# Reshaping a minibinder against a YokE-like PH domain

Target, a YokE-like PH domain-containing protein from Kurthia (possibly one domain of it): MNNIKQAVSLLQPHLNSGERIQKSILGMYQQLTAVNSTPKKGILCATNERLCFFSNDMEQPVTSFDYYKLEAVDLTEDQTIILTLTCNGETSIMSFIEEGDAADFNHFVLDRMEIKS

Starting binder, 64 residues: MSKLAREIAAALKSKHIEALASHIVYYFGDSLDLDEALRELVKHSGDKEKAKRYTKKIEEIKNQ

This is the structural model for those sequences.
Amino acid sequence: MNNIKQAVSLLQPHLNSGERIQKSILGMYQQLTAVNSTPKKGILCATNERLCFFSNDMEQPVTSFDYYKLEAVDLTEDQTIILTLTCNGETSIMSFIEEGDAADFNHFVLDRMEIKS
Amino acid sequence: MSKLAREIAAALKSKHIEALASHIVYYFGDSLDLDEALRELVKHSGDKEKAKRYTKKIEEIKNQ
């Protein structure tokens, strides 16, 4: 998976009818609270319905995070860029972001979480 | 320091330092530059013991 355009093409069949990708970042994803998790390269998308993480490296290629279930989204920019997600008591990160605007993505998701709450 | 050594130095300062070791191995584990970058990191680090421990952790993950 080499760029957002390619990743979006592969993700499209997994989206719901009327679901549209509005923001995307490409990087390394890891679910930190899972036992024996490994990092996966992929695309994190904010759609009009949810966050989706897509990677060819997983048996279940799409991981969903409903906006109303997100407990926190945080962007660290001081040293290295890391986006941190907390959902259902589990923490995930995106790092080594190769494409996409992480600050814009974080702002968009926070706005969607505010609307839901 | 090299760009790679600077990236690893930034990881040393992160609250996600443990997870980032795996991410470094994923991106740079096959790079001939990694060993040199780790030596540069230790040489220039303000906390050489922390840098050495992190280098050891990165090498352990690489060899799994």

The target site combines strand residues Met28, Gln30, Ile82, Thr84, Thr91, Ile93 and Ser95 with loop residues Leu32, Thr38, Pro39, Asp78, Gln79, Thr80, Phe96 and Glu98. All structures and outcomes here come from a prediction model, not measurement, and real binding may differ.

Each candidate makes replacements in the parent, the best binder so far. The first parent is the starting binder, which the model cannot place reliably on the target.

## Candidate 1

The binder's Ala10 (helix 1) and Leu20 (helix 2) have no established target contacts. Does p.Ala10Asp + p.Leu20Asn make a better binder than the parent?

Prediction: No, a poorer one, still without a reliable pose. Both positions become polar, which may cost hydrophobic packing, but their effects cannot be separated.

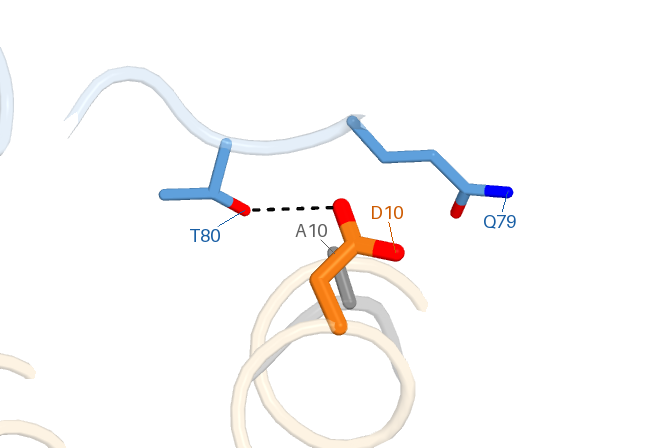
The p.Ala10Asp replacement near target Gln79 and Thr80, with the old side chain gray, the new one orange and target residues blue. In every panel, a dashed line is a polar contact in that particular model; a bond that most other predictions lack is treated as absent in the text.

## Candidate 2

The binder's His16 lies in the loop between helices 1 and 2, with no known partner. Is binding worse or better with p.His16Gln?

Prediction: Worse. Glutamine can still hydrogen bond but lacks the flat ring. Whether that matters is unclear, since placement remains uncertain.

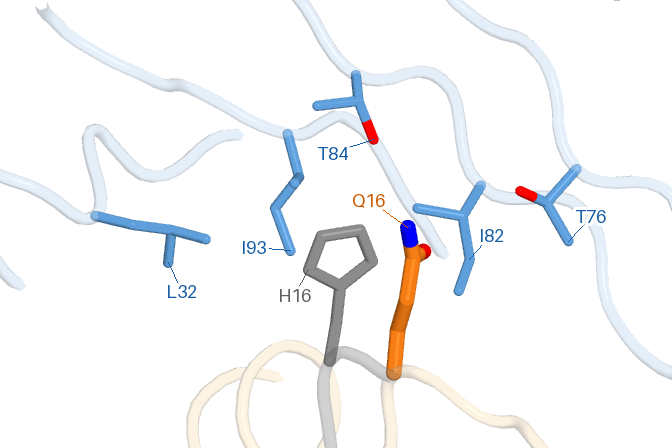
The p.His16Gln replacement with target Leu32, Ile82 and Ile93.

## Candidate 3

Like His16, the binder's His23 in helix 2 has no assignable contacts. Is this binder improved by p.His16Ser + p.His23Glu?

Prediction: It appears not; binding worsens. Two rings give way to a small hydroxyl side chain and an acid, and no dependable interface emerges to explain the decline.

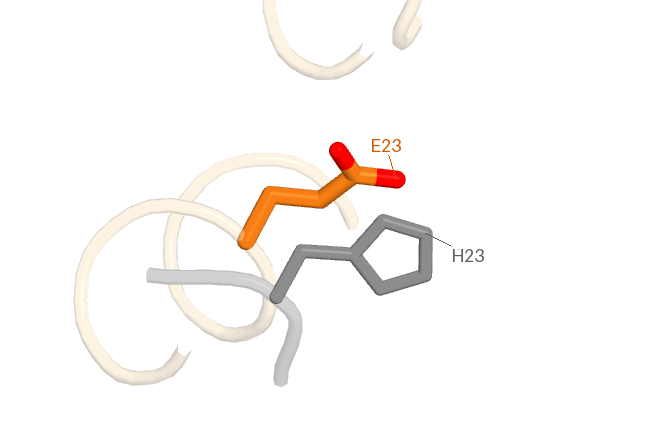
The p.His23Glu replacement, old binder overlaid on the new pose, with no target residue close enough to draw.

## Candidate 4

Ala19 and Ile24 sit in the binder's helix 2, their target neighbors unresolved. Does p.Ala19Pro + p.Ile24Lys outperform the parent?

Prediction: No, it is the poorer binder. Docking stays ambiguous. Proline can disturb a helix and lysine puts charge on a hydrophobic position, so either could be responsible.

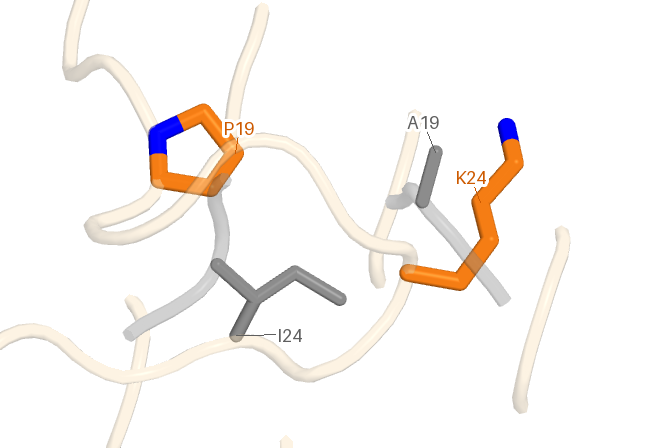
The p.Ala19Pro + p.Ile24Lys replacements, old binder overlaid on the new pose, with no target residue in drawing range.

## Candidate 5

The binder's loop residue Lys15 has no identifiable partner. Does binding weaken or strengthen with p.Lys15Tyr?

Prediction: It weakens. A flexible positive side chain becomes an aromatic ring, but there are no trustworthy contacts to account for the result.

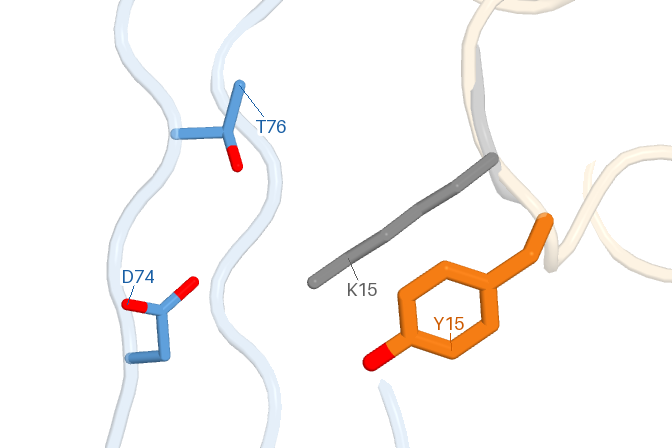
The p.Lys15Tyr replacement with target Asp74 and Thr76.

## Candidate 6

What the binder's Ala10 touches from helix 1 is still unknown. Does p.Ala10Glu improve the binder?

Prediction: It appears not; binding worsens, and the pose stays unsettled. Both candidates with an acid here fare poorly, so added bulk or negative charge may be unwelcome, although the earlier one also changes Leu20.

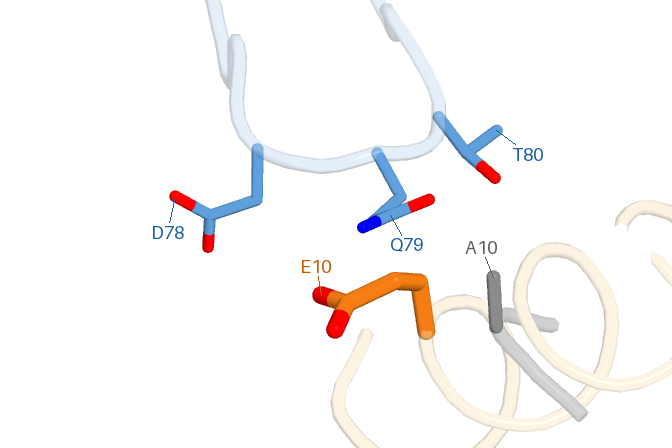
The p.Ala10Glu replacement with target Asp78, Gln79 and Thr80.

## Candidate 7

Ser14, in the binder's loop, has no defined target contact. Is the p.Ser14Ile version a better binder than the parent?

Prediction: No, it is poorer. Bulky, branched isoleucine might suit the turn less well than serine, though no credible docking supports that inference.

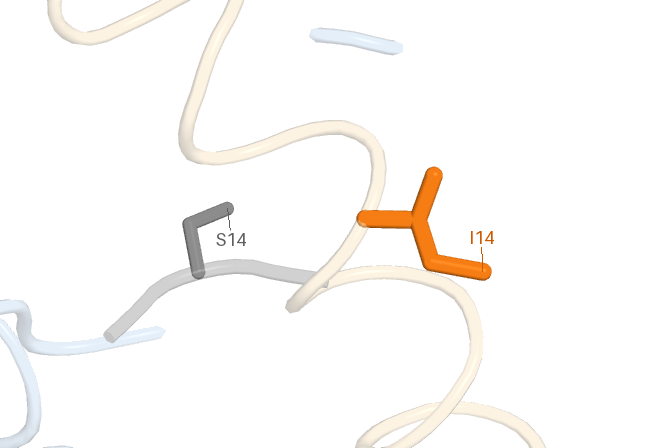
The p.Ser14Ile replacement, old binder overlaid on the new pose, with no target residue near enough to show.

## Candidate 8

Neither Ile24 nor Tyr27 in the binder's helix 2 has a settled partner. Is binding worse or better with p.Ile24Arg + p.Tyr27Val?

Prediction: Worse, with placement still in doubt. Position 24 again loses a hydrophobic side chain, while position 27 loses its ring and gains a residue less suited to helices. Either change may contribute.

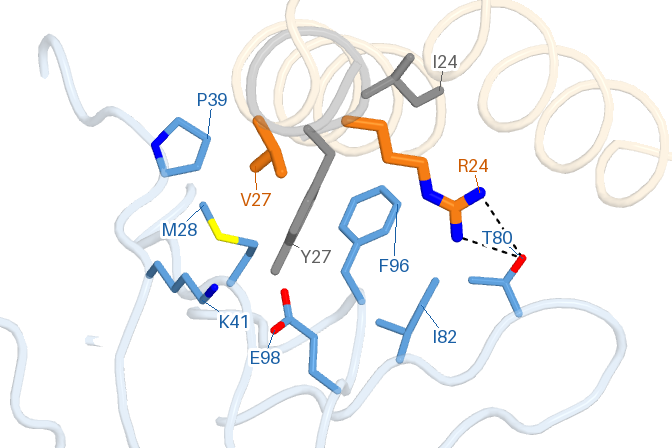
The p.Ile24Arg + p.Tyr27Val replacements with target Met28, Ile82, Phe96 and Glu98.

## Candidate 9

The contacts of Leu20 and Tyr26, both in the binder's helix 2, are undetermined. Is the binder improved by p.Leu20Lys + p.Tyr26Gln?

Prediction: It appears not; binding declines. No clear interface forms. Both replacements trade packing surface for polar groups, a plausible but unproven cost.

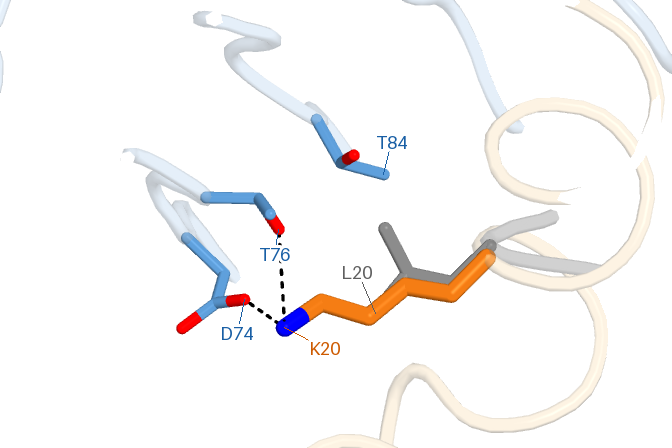
The p.Leu20Lys replacement, old binder overlaid on the new pose, with target Asp74, Thr76 and Thr84.

## Candidate 10

The binder's Leu20 still has no confirmed target neighbor. Does p.Leu20Glu alone give a better binder than the parent?

Prediction: No, a poorer one, again without a firm pose. Asparagine, lysine and glutamate here all accompany declines, suggesting a preference for a hydrophobic side chain. Only glutamate is tested by itself.

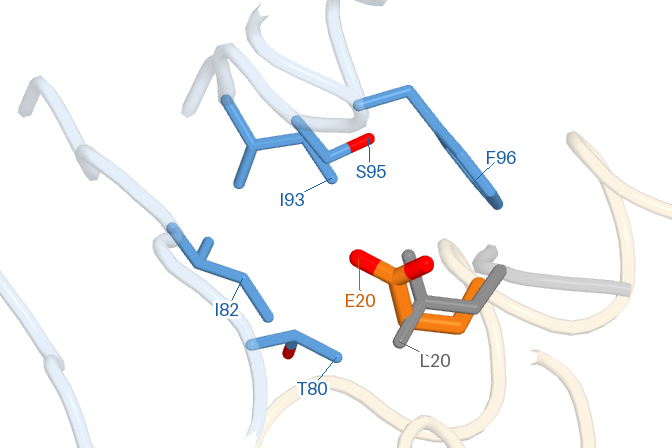
The p.Leu20Glu replacement with target Ile82, Ile93 and Phe96.

## Candidate 11

The binder's Ser14 (loop) and Ser22 (helix 2) lack dependable contacts. Does binding fall or rise with p.Ser14Tyr + p.Ser22Tyr?

Prediction: It falls. Two large rings bring no recognizable interface. Crowding at either small position is possible, but remains a guess.

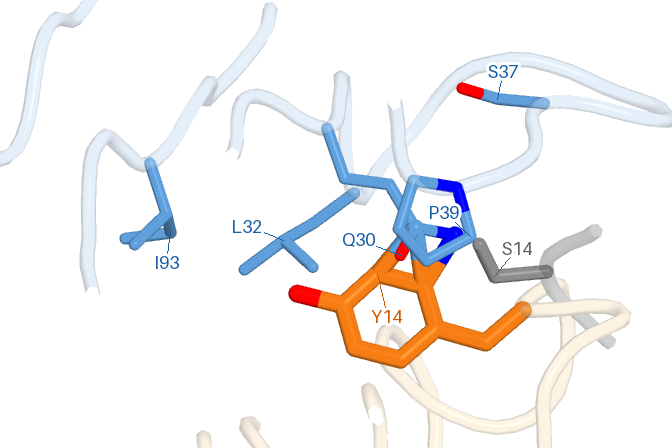
The p.Ser14Tyr replacement, old binder overlaid on the new pose, with target Gln30, Leu32 and Pro39.

## Candidate 12

No partners can be assigned to the binder's Lys13 in helix 1 or His16 in the loop. Does p.Lys13Gln + p.His16Gln help?

Prediction: It appears not; binding worsens and docking remains unresolved. Since p.His16Gln is unfavorable alone, this says little about removing the charge of Lys13.

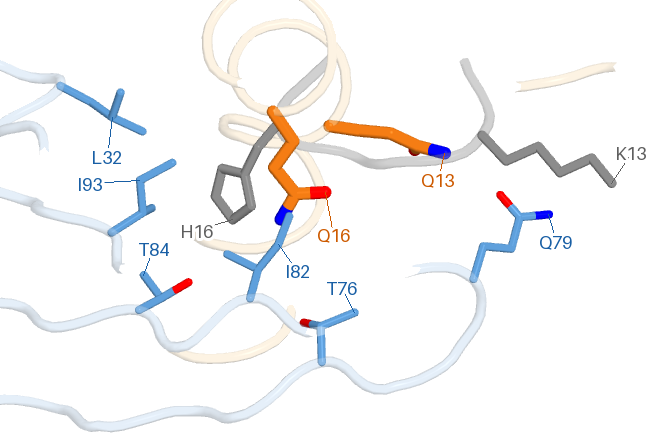
The p.Lys13Gln + p.His16Gln replacements with target Leu32, Gln79 and Ile93.

## Candidate 13

Ile24 and Phe28 are hydrophobic residues of the binder's helix 2 with no established contacts. Does p.Ile24Thr + p.Phe28Trp beat the parent?

Prediction: No, it binds less well, with no convincing pose. Every candidate making position 24 more polar has declined, but always with a second replacement, here a larger ring that could itself fit badly.

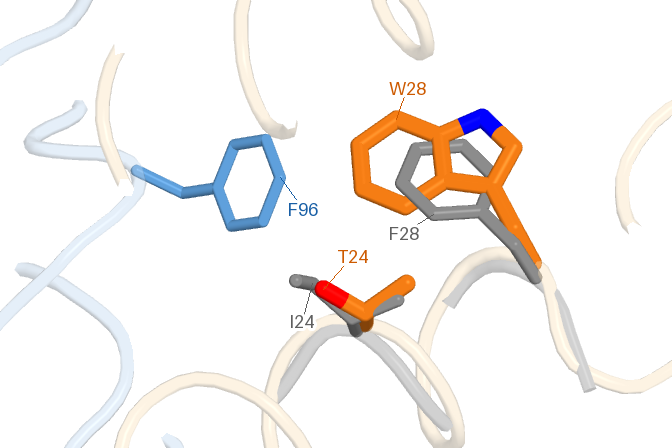
The p.Ile24Thr + p.Phe28Trp replacements, old binder overlaid on the new pose, with target Phe96.

## Candidate 14

The binder's Ser14 (loop) and Tyr27 (helix 2) remain without known partners. Is binding worse or better with p.Ser14Asn + p.Tyr27Trp?

Prediction: Neither; it is about unchanged, and the parent stays. Placement is still uncertain. Keeping position 14 polar and fairly small, and position 27 aromatic, may be tolerated, though opposing effects could also cancel.

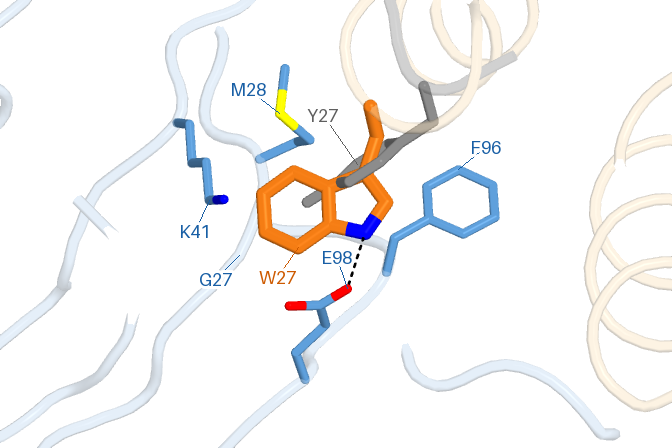
The p.Tyr27Trp replacement with target Met28, Phe96 and Glu98.

## Candidate 15

The surroundings of His23 in the binder's helix 2 are unresolved. Is the binder improved by p.His23Lys?

Prediction: It appears not; binding worsens, with no reliable contacts. Candidates with either charge here decline, hinting that histidine's shape or hydrogen bonding matters.

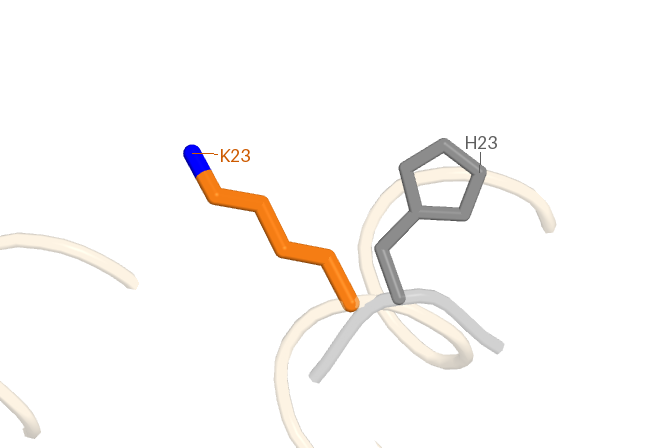
The p.His23Lys replacement, old binder overlaid on the new pose, with no target residue close enough to draw.

## Candidate 16

Ala19 and His23, a turn apart in the binder's helix 2, have no defined partners. Is p.Ala19Leu + p.His23Phe a better binder than the parent?

Prediction: No, it is poorer and still not convincingly docked. Phenylalanine keeps a ring but lacks histidine's hydrogen-bonding nitrogens. That loss, or extra bulk at position 19, could be the cause.

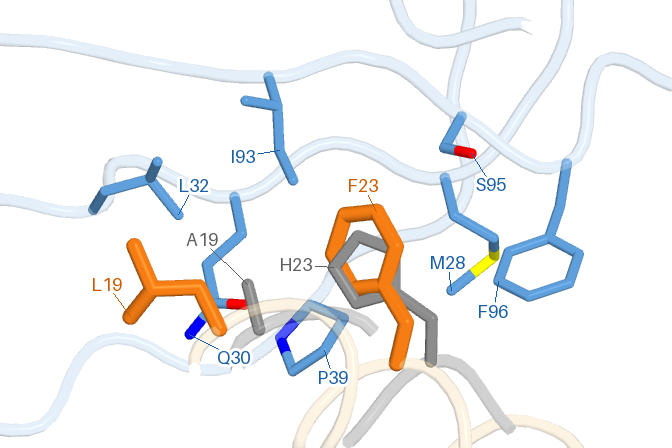
The p.Ala19Leu + p.His23Phe replacements with target Gln30, Leu32, Ile93 and Ser95.

## Candidate 17

The binder's Glu7 (helix 1) and Leu38 (helix 3) have no established target contacts. Is binding worse or better with p.Glu7Tyr + p.Leu38Glu?

Prediction: Much better, and this candidate becomes the parent with both replacements.

The binder now has a defined pose. Its Tyr7 rests against target Thr80, Ser95 and Phe96, and hydrogen bonds to Thr80 and the backbone of Ile81 and Phe96. Its Glu38 makes no lasting contact with the target.

A ring plausibly suits this partly hydrophobic patch better than an acid, which is costly to strip of water. However, Glu38 could help indirectly through the binder's fold or surface, and neither replacement is tested alone.

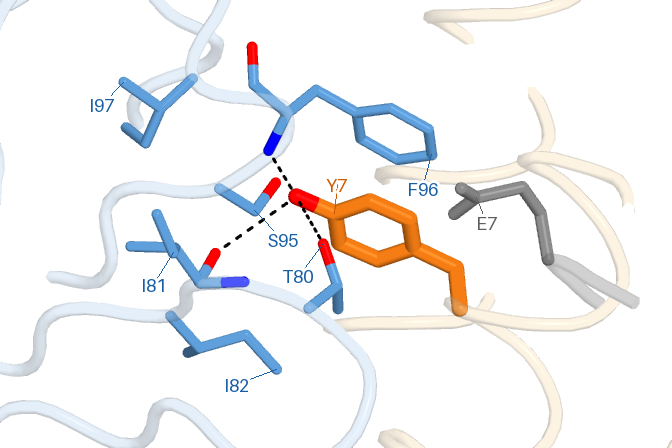
The p.Glu7Tyr replacement with target Thr80, Ile81, Ser95 and Phe96.

## Candidate 18

In the parent's helix 1, Tyr7 lies against target Thr80, Ser95 and Phe96, with hydrogen bonds to Thr80 and the Ile81 and Phe96 backbone. Is this binder improved by p.Tyr7Phe?

Prediction: It appears so, by a large margin, and the replacement is kept.

Phe7 gives up those hydrogen bonds but retains all three packing partners and adds target Ile82. Helix 2 also changes its contacts: binder Ser22 gains a hydrogen bond to target Gln30, and binder Tyr27 now leans on target Glu98. Meanwhile, binder Leu20, His23 and Ile24 lose their packing with target Ile82, Met28 and Phe96, respectively.

Only a hydroxyl is removed. Its hydrogen bonds may not have repaid the cost of burying it, and the plain ring may let the binder settle more comfortably.

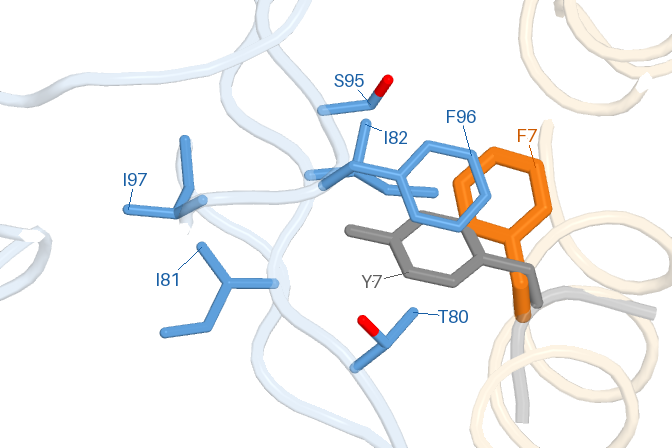
The p.Tyr7Phe replacement with target Thr80, Ile82, Ser95 and Phe96.

## The resulting binder

Candidate 18 is the best overall. It carries p.Glu7Phe + p.Leu38Glu, has a confidently modelled interface, and is predicted to bind far better than the start.

Final sequence: MSKLARFIAAALKSKHIEALASHIVYYFGDSLDLDEAERELVKHSGDKEKAKRYTKKIEEIKNQ

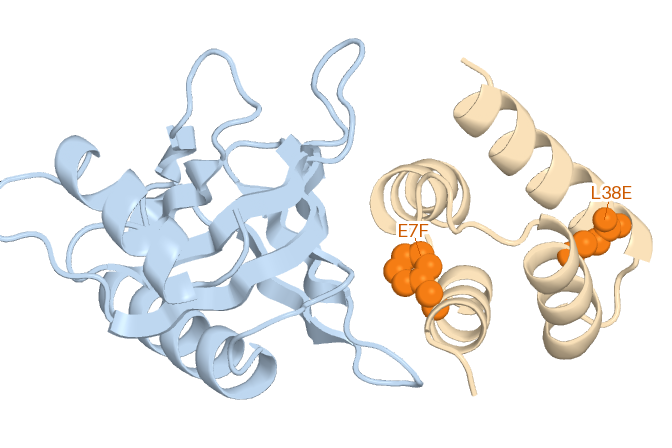
The whole final complex, target pale blue and binder pale orange, with side chains that differ from the start as orange spheres.

## What does this target want from a binder?

The predictions most clearly favor a nonpolar aromatic ring at binder position 7, against target Thr80, Ile82, Ser95 and Phe96. Phenylalanine is preferred to tyrosine despite making fewer hydrogen bonds. Glu38 is retained, but its contribution is unknown.

Target Phe96 is a hub, also touched by binder Lys3, His23, Tyr27 and Phe28. His23 combines packing with hydrogen bonds to target Gln30 and Ser95, suggesting a need for a polar ring. Binder Tyr27 covers target Met28 and hydrogen bonds to Glu98, while binder Ser22 and Tyr26 meet target Pro39.

Target Leu32 and Ile93 offer hydrophobic surface: binder His16 touches both, Ala19 the former and Leu20 the latter. Along helix 1, binder Arg6 and Ala9 rest on target Gln79, and Lys13 supplies the positive charge for a salt bridge with target Asp78.

The predictions lean against acids at binder position 10, large hydrophobic side chains at 14, tyrosine at 15, polar residues at 20 and 24, and replacing either histidine. These warnings are tentative, since they come from binders with uncertain poses and often from paired replacements. The favored design pairs Phe7 with the original hydrophobic and hydrogen-bonding residues of the loop and helix 2.